Scientist: The starting design is an antibody Fv against a tetratricopeptide repeat protein from Phycisphaerae.

Target: MSNASDRLTKLQAMLERQPGDTFTLYAIGLEYKKAGDHERAIEHLDKVIQFDPGYCYAYYQKGQILETVGDIDAAKTVYQAGIASARAKGDAHALSELQGALQMIE

Starting Fv: VH: EVQLQQSGAELVRPGASVKLSCKASGYTFTSFSMHWVKQTPVHGLEWIGAIKPKDGKTVYNQKFKGKATLTADISSTTAYMELRSLTSEDSAVYFCISHFGPLGLDYWGQGTTLTVSS VL: DIVMTQSPSSLAVSAGEKVTLSCKSSQSVLDSELKENFLAWYQQKPGLSPTLLIYWVDMQFSGVPDRFTGSGSGTDFTLTITSVQAEDLAVYYCKQYLKKHTFGGGTKLEIK

The two are predicted to dock like this:
Amino acid sequence: MSNASDRLTKLQAMLERQPGDTFTLYAIGLEYKKAGDHERAIEHLDKVIQFDPGYCYAYYQKGQILETVGDIDAAKTVYQAGIASARAKGDAHALSELQGALQMIE
Amino acid sequence: EVQLQQSGAELVRPGASVKLSCKASGYTFTSFSMHWVKQTPVHGLEWIGAIKPKDGKTVYNQKFKGKATLTADISSTTAYMELRSLTSEDSAVYFCISHFGPLGLDYWGQGTTLTVSS
Amino acid sequence: DIVMTQSPSSLAVSAGEKVTLSCKSSQSVLDSELKENFLAWYQQKPGLSPTLLIYWVDMQFSGVPDRFTGSGSGTDFTLTITSVQAEDLAVYYCKQYLKKHTFGGGTKLEIK
């Protein structure tokens, strides 16, 4: 029925109506990640973080993509920023996920 | 972050009315519809209805028409549900839900326990 | 009303096992404008509010572990947990949000 390209078009139209919608930006980022377009995935996840620095899972997803492309130092940096964000927000679940991801590459 | 803070537990007598509140924060209140859900062990999760805070328009589950009345106050970013003519069948946990329509994204309040007892 | 039927009503599995939960709708939940099925899955841990896992059948919500995946088409939908963990002890609900929202009866998942 729907495929990744078709869904991306729907999400982009929704974003045009509300350009700062971090939920839609995050969904678009994950669609690009699924498609293997890592540059555009990171671009959208960066916009999520820009609009909402407390969006902890955007750091997690960006770090995962950076690991996939082999930039381990950047992945560590992003996970550390996500950990700081999760602590400031008091999000214990996100904190645990980000710490686990960082430990796997240290 | 999106937070929905519901009013505290209520113990009321049959025949009374109660007004439950749901205070929203961390998002633009008028961008999401506010929904209410009833949870009991017997019936599980039952959708009561929704209100659009921007214009006050409501939609109700037919089962709850006449039982529930939904309102919203934009200035205080608070939604309300009034339940009237209470019976023991109204004893439940009630959740408010901030719902972003086309995606179907939901954020749930912590729930308010209502006990209707003589 | 669109009736949502979940099965099984409960199950118990060992940690690390794969589970699949079924949700069937009595009629189409396809939105005619977006051409997406308005089908969501929720997790409710003991004593807590439900939390969104999946929307649009198979879109993971923010913060949901990768082991939770959704699938399905027509009127038949599935939630899959690929490596169940102890913290996944919960009741899982499906919901259609096309017409006046309706929930399934839930599936209780226990970890041995």
């Amino acid at each position: 029925m729907s495929n990744a390209s078709d869904r991306l078009t729907k999400l982009q139209a929704m974003l045009e109506r509300q350009p700062g919608d971090t939920f839609t930006l995050y969904a678009i980022g994950l669609e690009y990640k699924k498609a293997g377009d890592h540059e555009r995935a990171i671009e959208h996840l960066d916009k999520v973080i820009q609009f909402d620095p407390g969006y902890c899972y955007a750091y997690y997803q960006k770090g995962q993509i950076l690991e996939t492309v082999g930039d381990i130092d950047a992945a560590k940096t992003v996970y550390q920023a996500g950990i700081a964000s999760a602590r400031a927000k008091g999000d214990a679940h996100a904190l645990s996920e980000l710490q686990g991801a960082l430990q796997m590459i240290e | 972050e999106v937070q929905l803070q519901q009013s505290g537990a209520e113990l009321v007598r049959p025949g009374a009315s109660v007004k439950l509140s749901c205070k929203a924060s961390g998002y633009t209140f008028t961008s999401f519809s506010m929904h209410w859900v009833k949870q009991t062990p017997v019936h599980g999760l039952e959708w009561i209805g929704a209100i659009k805070p921007k214009d006050g328009k409501t939609v109700y589950n037919q089962k709850f028409k006449g039982k529930a009345t939904l309102t919203a106050d934009i200035s205080s970013t608070t939604a309300y549900m009034e339940l009237r003519s209470l019976t023991s069948e109204d004893s439940a946990v009630y959740f408010c839900i901030s719902h972003f329509g086309p995606l179907g994204l939901d954020y749930w309040g912590q729930g308010t326990t209502l006990t209707v007892s003589s | 009303d669109i009736v949502m039927t979940q099965s099984p009503s409960s199950l118990a599995v060992s940690a690390g096992e794969k589970v699949t939960l079924s949700c069937k709708s009595s009629q189409s939940v396809l939105d005619s404008e977006l051409k997406e099925n308005f089908l969501a899955w929720y997790q409710q841990k003991p004593g807590l509010s439900p939390t969104l896992l999946i929307y649009w059948v198979d879109m993971q919500f923010s913060g949901v572990p990768d082991r939770f995946t959704g699938s399905g088409s027509g009127t038949d939908f599935t939630l899959t947990i690929t490596s169940v963990q102890a913290e996944d002890l919960a009741v899982y609900y499906c919901k259609q949000y096309l017409k006046k929202h309706t929930f399934g009866g839930g599936t209780k998942l226990e970890i041995k």

How does it sit?

Colleague: The heavy chain (HC) rests on target Met14 and Phe23. The light chain (LC) meets Arg7, Lys10 and Leu11 on the target's first helix and reaches Tyr26 and Tyr55. Numbering is sequential along each chain, and residues without HC or LC belong to the target. All structures and binding effects here come from prediction, not laboratory testing.

Scientist: What does HC F32Y/LC D58E do? HC Phe32 lies against Phe23, and LC Asp58 forms a salt bridge with Arg7.

Colleague: The pair is expected to reduce affinity sharply, and no reliable binding arrangement emerges. An added hydroxyl or a longer acid may upset a close fit, but either could be responsible.

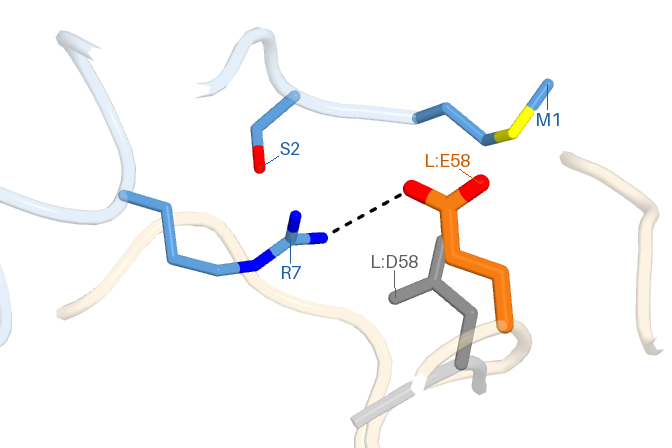
LC D58E near target Met1, Ser2 and Arg7, with the old side chain gray, the new one orange and target residues blue. The close-ups each come from a single predicted structure, whose polar contacts are dashed; a bond that most other predictions lack is treated as absent in the text.

Scientist: And HC F100K? This CDR-H3 phenylalanine only grazes Met14, Gln18, Asp21 and Thr24.

Colleague: It is expected to enhance affinity greatly and becomes the baseline. HC Lys100 forms a salt bridge with Asp21 and leans on Phe23. A flexible, positive side chain probably suits this partly polar spot better than a loosely seated ring.

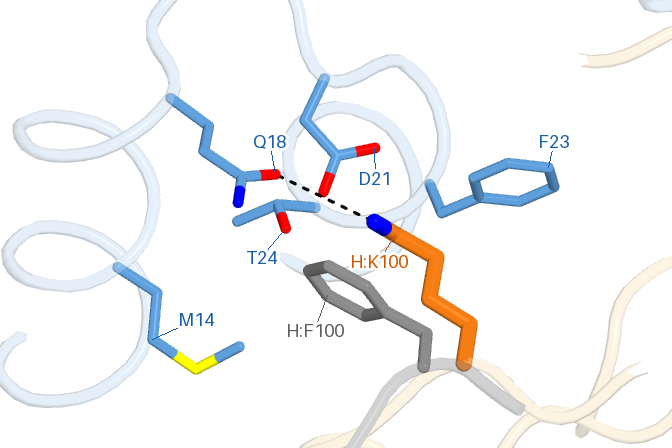
HC F100K with target Met14, Gln18, Asp21, Phe23 and Thr24.

Scientist: What about LC K35Y/W56F? LC Lys35 makes a backbone hydrogen bond to Lys10. LC Trp56 makes one to Arg7 and covers Arg7, Leu11 and Met14.

Colleague: Expect a large reduction in affinity. Both backbone bonds survive and LC Leu34 gains contact with Met14, but LC Phe56 loses the tryptophan's packing. The smaller ring plausibly leaves that patch underfilled, though the tyrosine may contribute too.

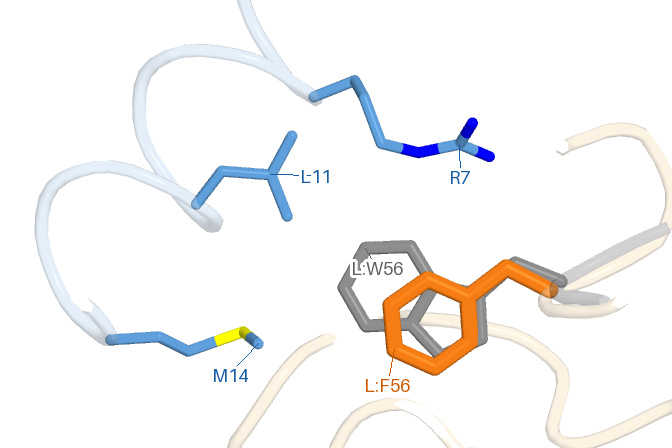
LC W56F with target Arg7, Leu11 and Met14.

Scientist: LC Glu36 lies along Lys10 and forms salt bridges with it and Arg7. How does LC E36L fare?

Colleague: Affinity is expected to fall steeply, and the Fv has no convincing placement. Leucine cannot pair with those positive charges, which likely removes an anchor.

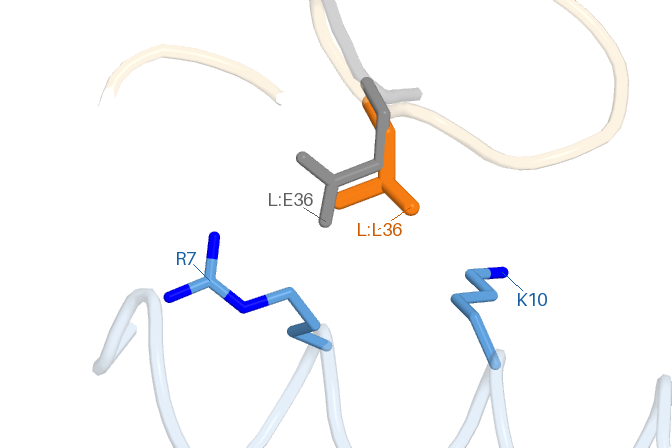
LC E36L with target Arg7 and Lys10.

Scientist: In CDR-L2, LC Ser62 touches Tyr26. What happens with LC S62F?

Colleague: That is expected to reduce affinity, even though the ring reaches Tyr55 and Tyr57 as well as Tyr26. The contacts don't explain the loss; perhaps a rigid ring fits awkwardly among the tyrosines.

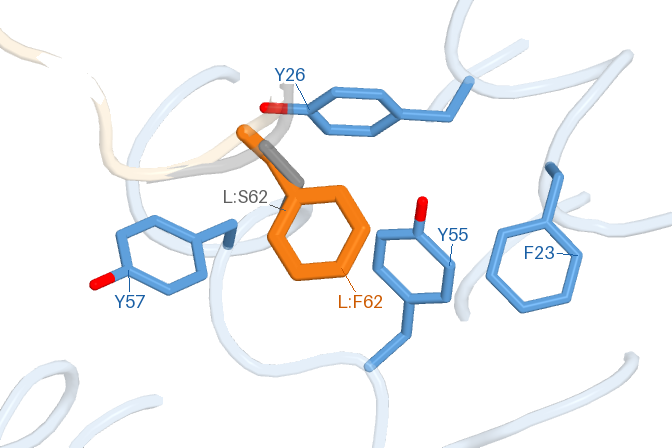
LC S62F with target Phe23, Tyr26, Tyr55 and Tyr57.

Scientist: How about HC L105I/LC S62M? HC Leu105 rests on Phe23, and the serine again touches Tyr26.

Colleague: Together they are expected to enhance affinity, and both enter the baseline. HC Ile105 stays on Phe23, while LC Met62 spans Tyr26, Tyr55 and Tyr57. HC Lys100 leaves Phe23, and HC Glu1 no longer sits near the like-charged Asp91. Methionine may mould to the tyrosines better than phenylalanine, but this design alone cannot apportion credit.

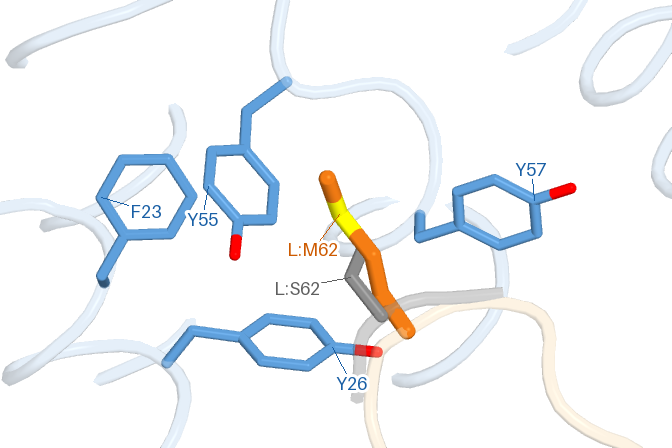
LC S62M with target Phe23, Tyr26, Tyr55 and Tyr57.

Scientist: With that methionine touching those tyrosines, what does LC M62I do?

Colleague: Reduced affinity is expected. Isoleucine keeps Tyr55 and Tyr57 but loses Tyr26, so the shorter, branched side chain seems unable to span the cluster.

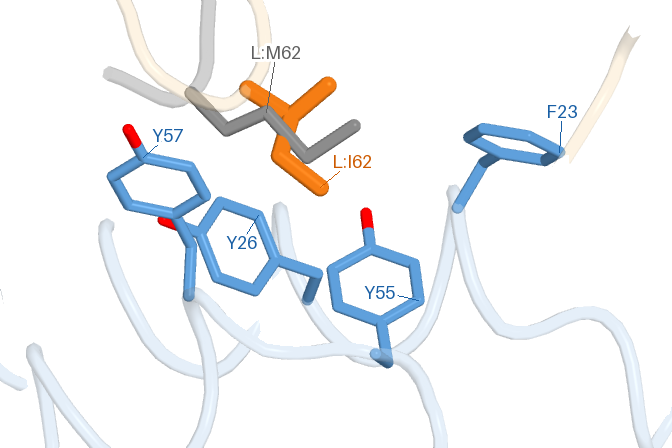
LC M62I with target Phe23, Tyr26, Tyr55 and Tyr57.

Scientist: What of HC K100V/LC E36Y? The lysine pairs with Asp21, the glutamate with Arg7 and Lys10.

Colleague: This design is expected to reduce affinity drastically, and its binding position is uncertain. Each substitution removes a complementary charge. That fits the earlier results at both positions, though their shares cannot be separated.

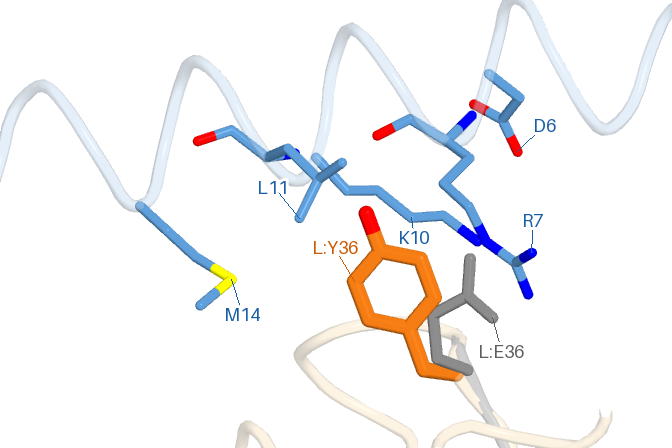
LC E36Y laid onto the earlier design's pose, with target Asp6, Arg7, Lys10, Leu11 and Met14.

Scientist: LC Val57 has no consistent contact with the target. What about LC V57T?

Colleague: Affinity is expected to stay about level, and the baseline stands. Threonine makes no lasting contact either, so a similarly sized side chain probably matters little here. HC Glu1 shifts near Asp91 without evident cost.

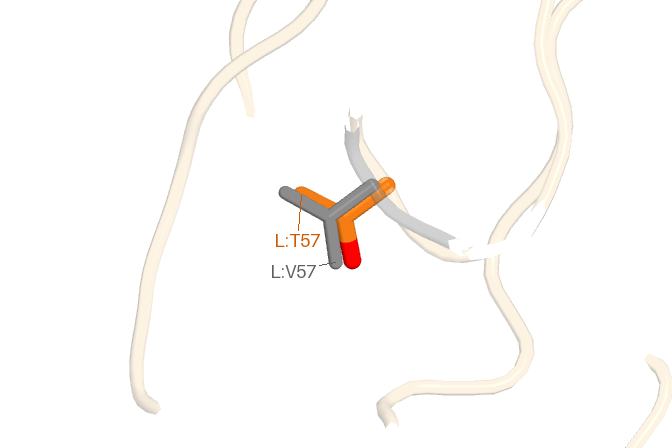
LC V57T, with no target residue close enough to draw.

Scientist: And HC L103W, where the CDR-H3 leucine sits against Met14 and Phe23?

Colleague: It is expected to reduce affinity considerably. Tryptophan touches Leu11, Met14 and Thr24 but gives up Phe23. HC Phe32 also loses Phe23, and LC Met62 loses Tyr57. The bulky ring may push its neighbours out of place.

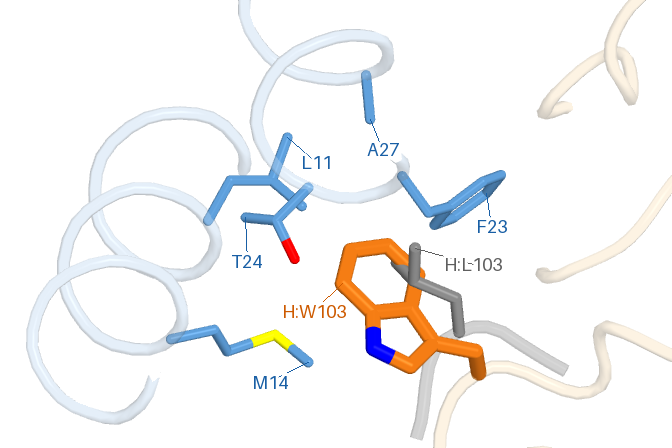
HC L103W with target Leu11, Met14, Phe23, Thr24 and Ala27.

Scientist: How does HC F32T/LC M62F fare? HC Phe32 contacts Phe23, and LC Met62 lies among Tyr26, Tyr55 and Tyr57.

Colleague: A large drop in affinity is expected. HC Thr32 makes no stable contact, while LC Phe62 touches those tyrosines plus Phe23. Losing the HC ring may hurt, but phenylalanine at LC 62 was already unfavorable alone, so both are suspects.

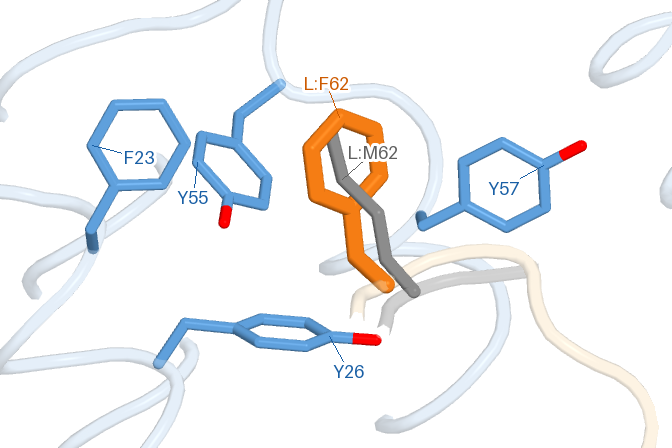
LC M62F with target Phe23, Tyr26, Tyr55 and Tyr57.

Scientist: What about HC Y107F/LC L98N? HC Tyr107 leans on Phe23, while LC Leu98 in CDR-L3 has no regular target contact.

Colleague: The combination is expected to enhance affinity and becomes the baseline. HC Phe107 remains on Phe23, and LC Asn98 makes no consistent contact. With the same partners as before, the contacts leave the gain unexplained, and neither substitution can claim it alone.

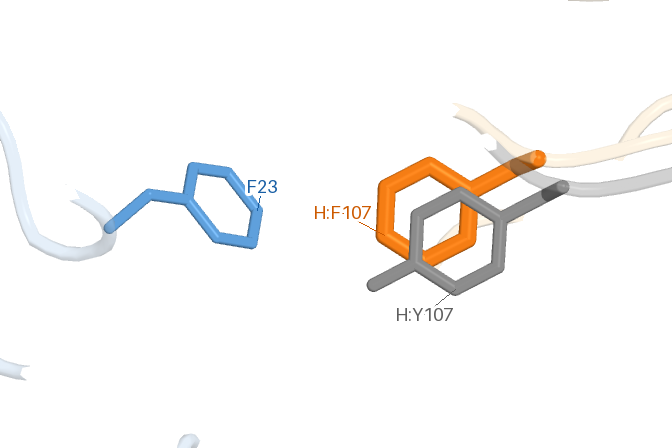
HC Y107F with target Phe23.

Scientist: HC Ile105 rests on Phe23. What does returning to leucine with HC I105L do?

Colleague: Affinity is expected to be essentially unchanged, so isoleucine stays. Leucine also contacts Phe23, HC Lys100 regains that ring, and HC Glu1 approaches Asp91. Since either isomer serves, the earlier gain from HC L105I/LC S62M probably came mainly from the methionine.

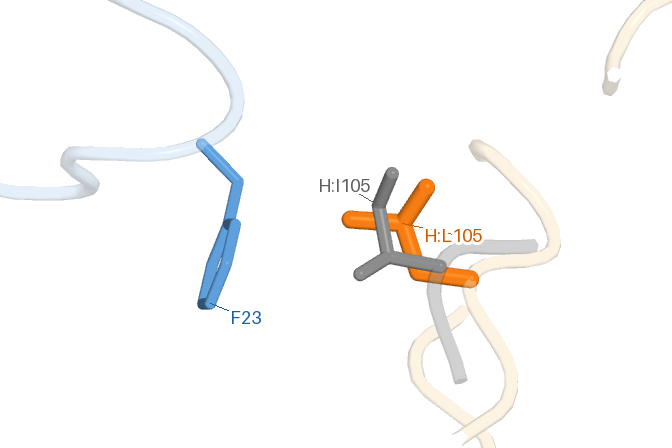
HC I105L with target Phe23.

Scientist: And HC P102I/L103F? The proline touches Met14, the leucine Met14 and Phe23.

Colleague: These are expected to reduce affinity. HC Ile102 keeps Met14, and HC Phe103 adds Leu11 and Thr24 to the leucine's partners. However, HC Lys100 loses a hydrogen bond to Gln18, and HC Glu1 nears Asp91. Removing proline or adding a ring may reshape the loop; the latter would echo the tryptophan result.

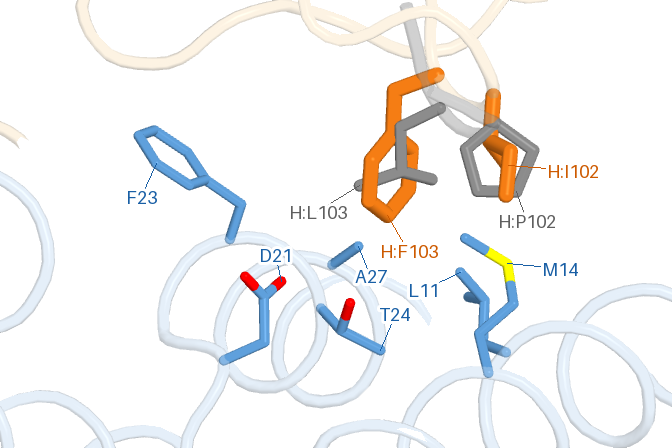
HC P102I/L103F with target Leu11, Met14, Asp21, Phe23, Thr24 and Ala27.

Scientist: What happens with LC L34F/E36Q? LC Leu34 makes a backbone hydrogen bond to Lys10, and LC Glu36 pairs with Arg7 and Lys10.

Colleague: Lower affinity is expected. LC Phe34 trades its bond for packing against Met14 and Arg17. LC Gln36 hydrogen-bonds to Lys10 but forms no salt bridge, and LC Trp56 shifts from Arg7 to Lys10. The missing charge is a likely cause, as in the other designs lacking this glutamate, though the phenylalanine may share the blame.

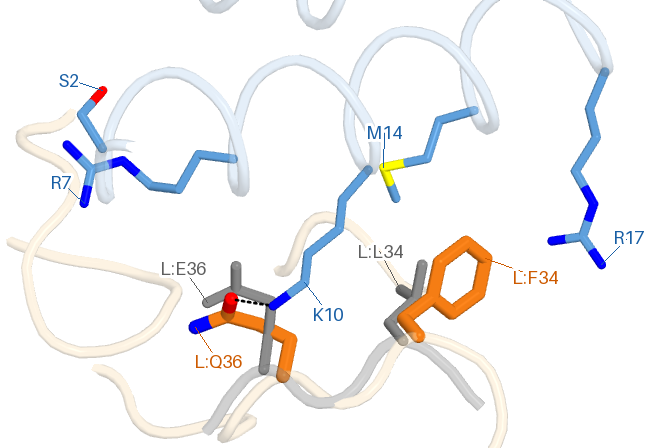
LC L34F/E36Q with target Ser2, Arg7, Lys10, Met14 and Arg17.

Scientist: Which design is best overall?

Colleague: The one carrying HC F100K/L105I/Y107F and LC S62M/L98N. Its interface is confidently modelled, and it is expected to enhance affinity greatly over the start.

Its sequence: VH: EVQLQQSGAELVRPGASVKLSCKASGYTFTSFSMHWVKQTPVHGLEWIGAIKPKDGKTVYNQKFKGKATLTADISSTTAYMELRSLTSEDSAVYFCISHKGPLGIDFWGQGTTLTVSS VL: DIVMTQSPSSLAVSAGEKVTLSCKSSQSVLDSELKENFLAWYQQKPGLSPTLLIYWVDMQFMGVPDRFTGSGSGTDFTLTITSVQAEDLAVYYCKQYNKKHTFGGGTKLEIK

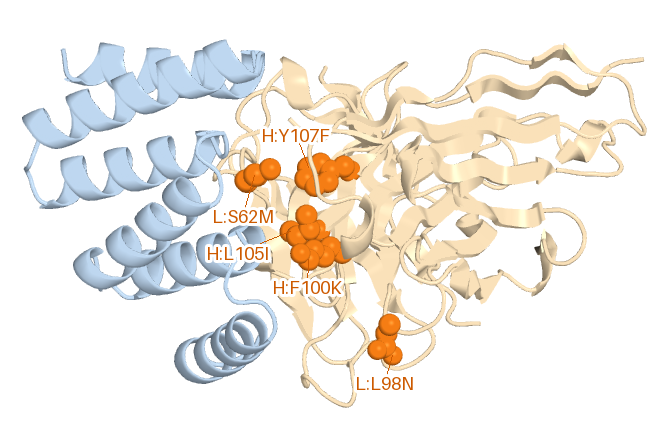
The whole final complex, with the target pale blue, the binder pale orange and side chains that differ from the start as orange spheres.

Scientist: What does this target want from a binder?

Colleague: The predictions favor complementary charges around a closely fitted hydrophobic centre. Lysine at HC 100 pairs with Asp21, and glutamate at LC 36 with Arg7 and Lys10. LC Asp58 and LC Glu33 add salt bridges to Arg7 and Arg17, respectively.

Around Met14 and Phe23, they favor leucine at HC 103, leucine or isoleucine at HC 105, and keeping HC Phe32, Pro102 and Phe107, although those three are never tested singly. The same caution applies to LC Trp56 over Leu11 and Met14. Flexible methionine at LC 62 best suits the tyrosine cluster.

They argue against removing the charges at HC 100 and LC 36, aromatic rings at HC 103, and phenylalanine or isoleucine in place of LC Met62. Touching more of this target does not by itself improve predicted affinity.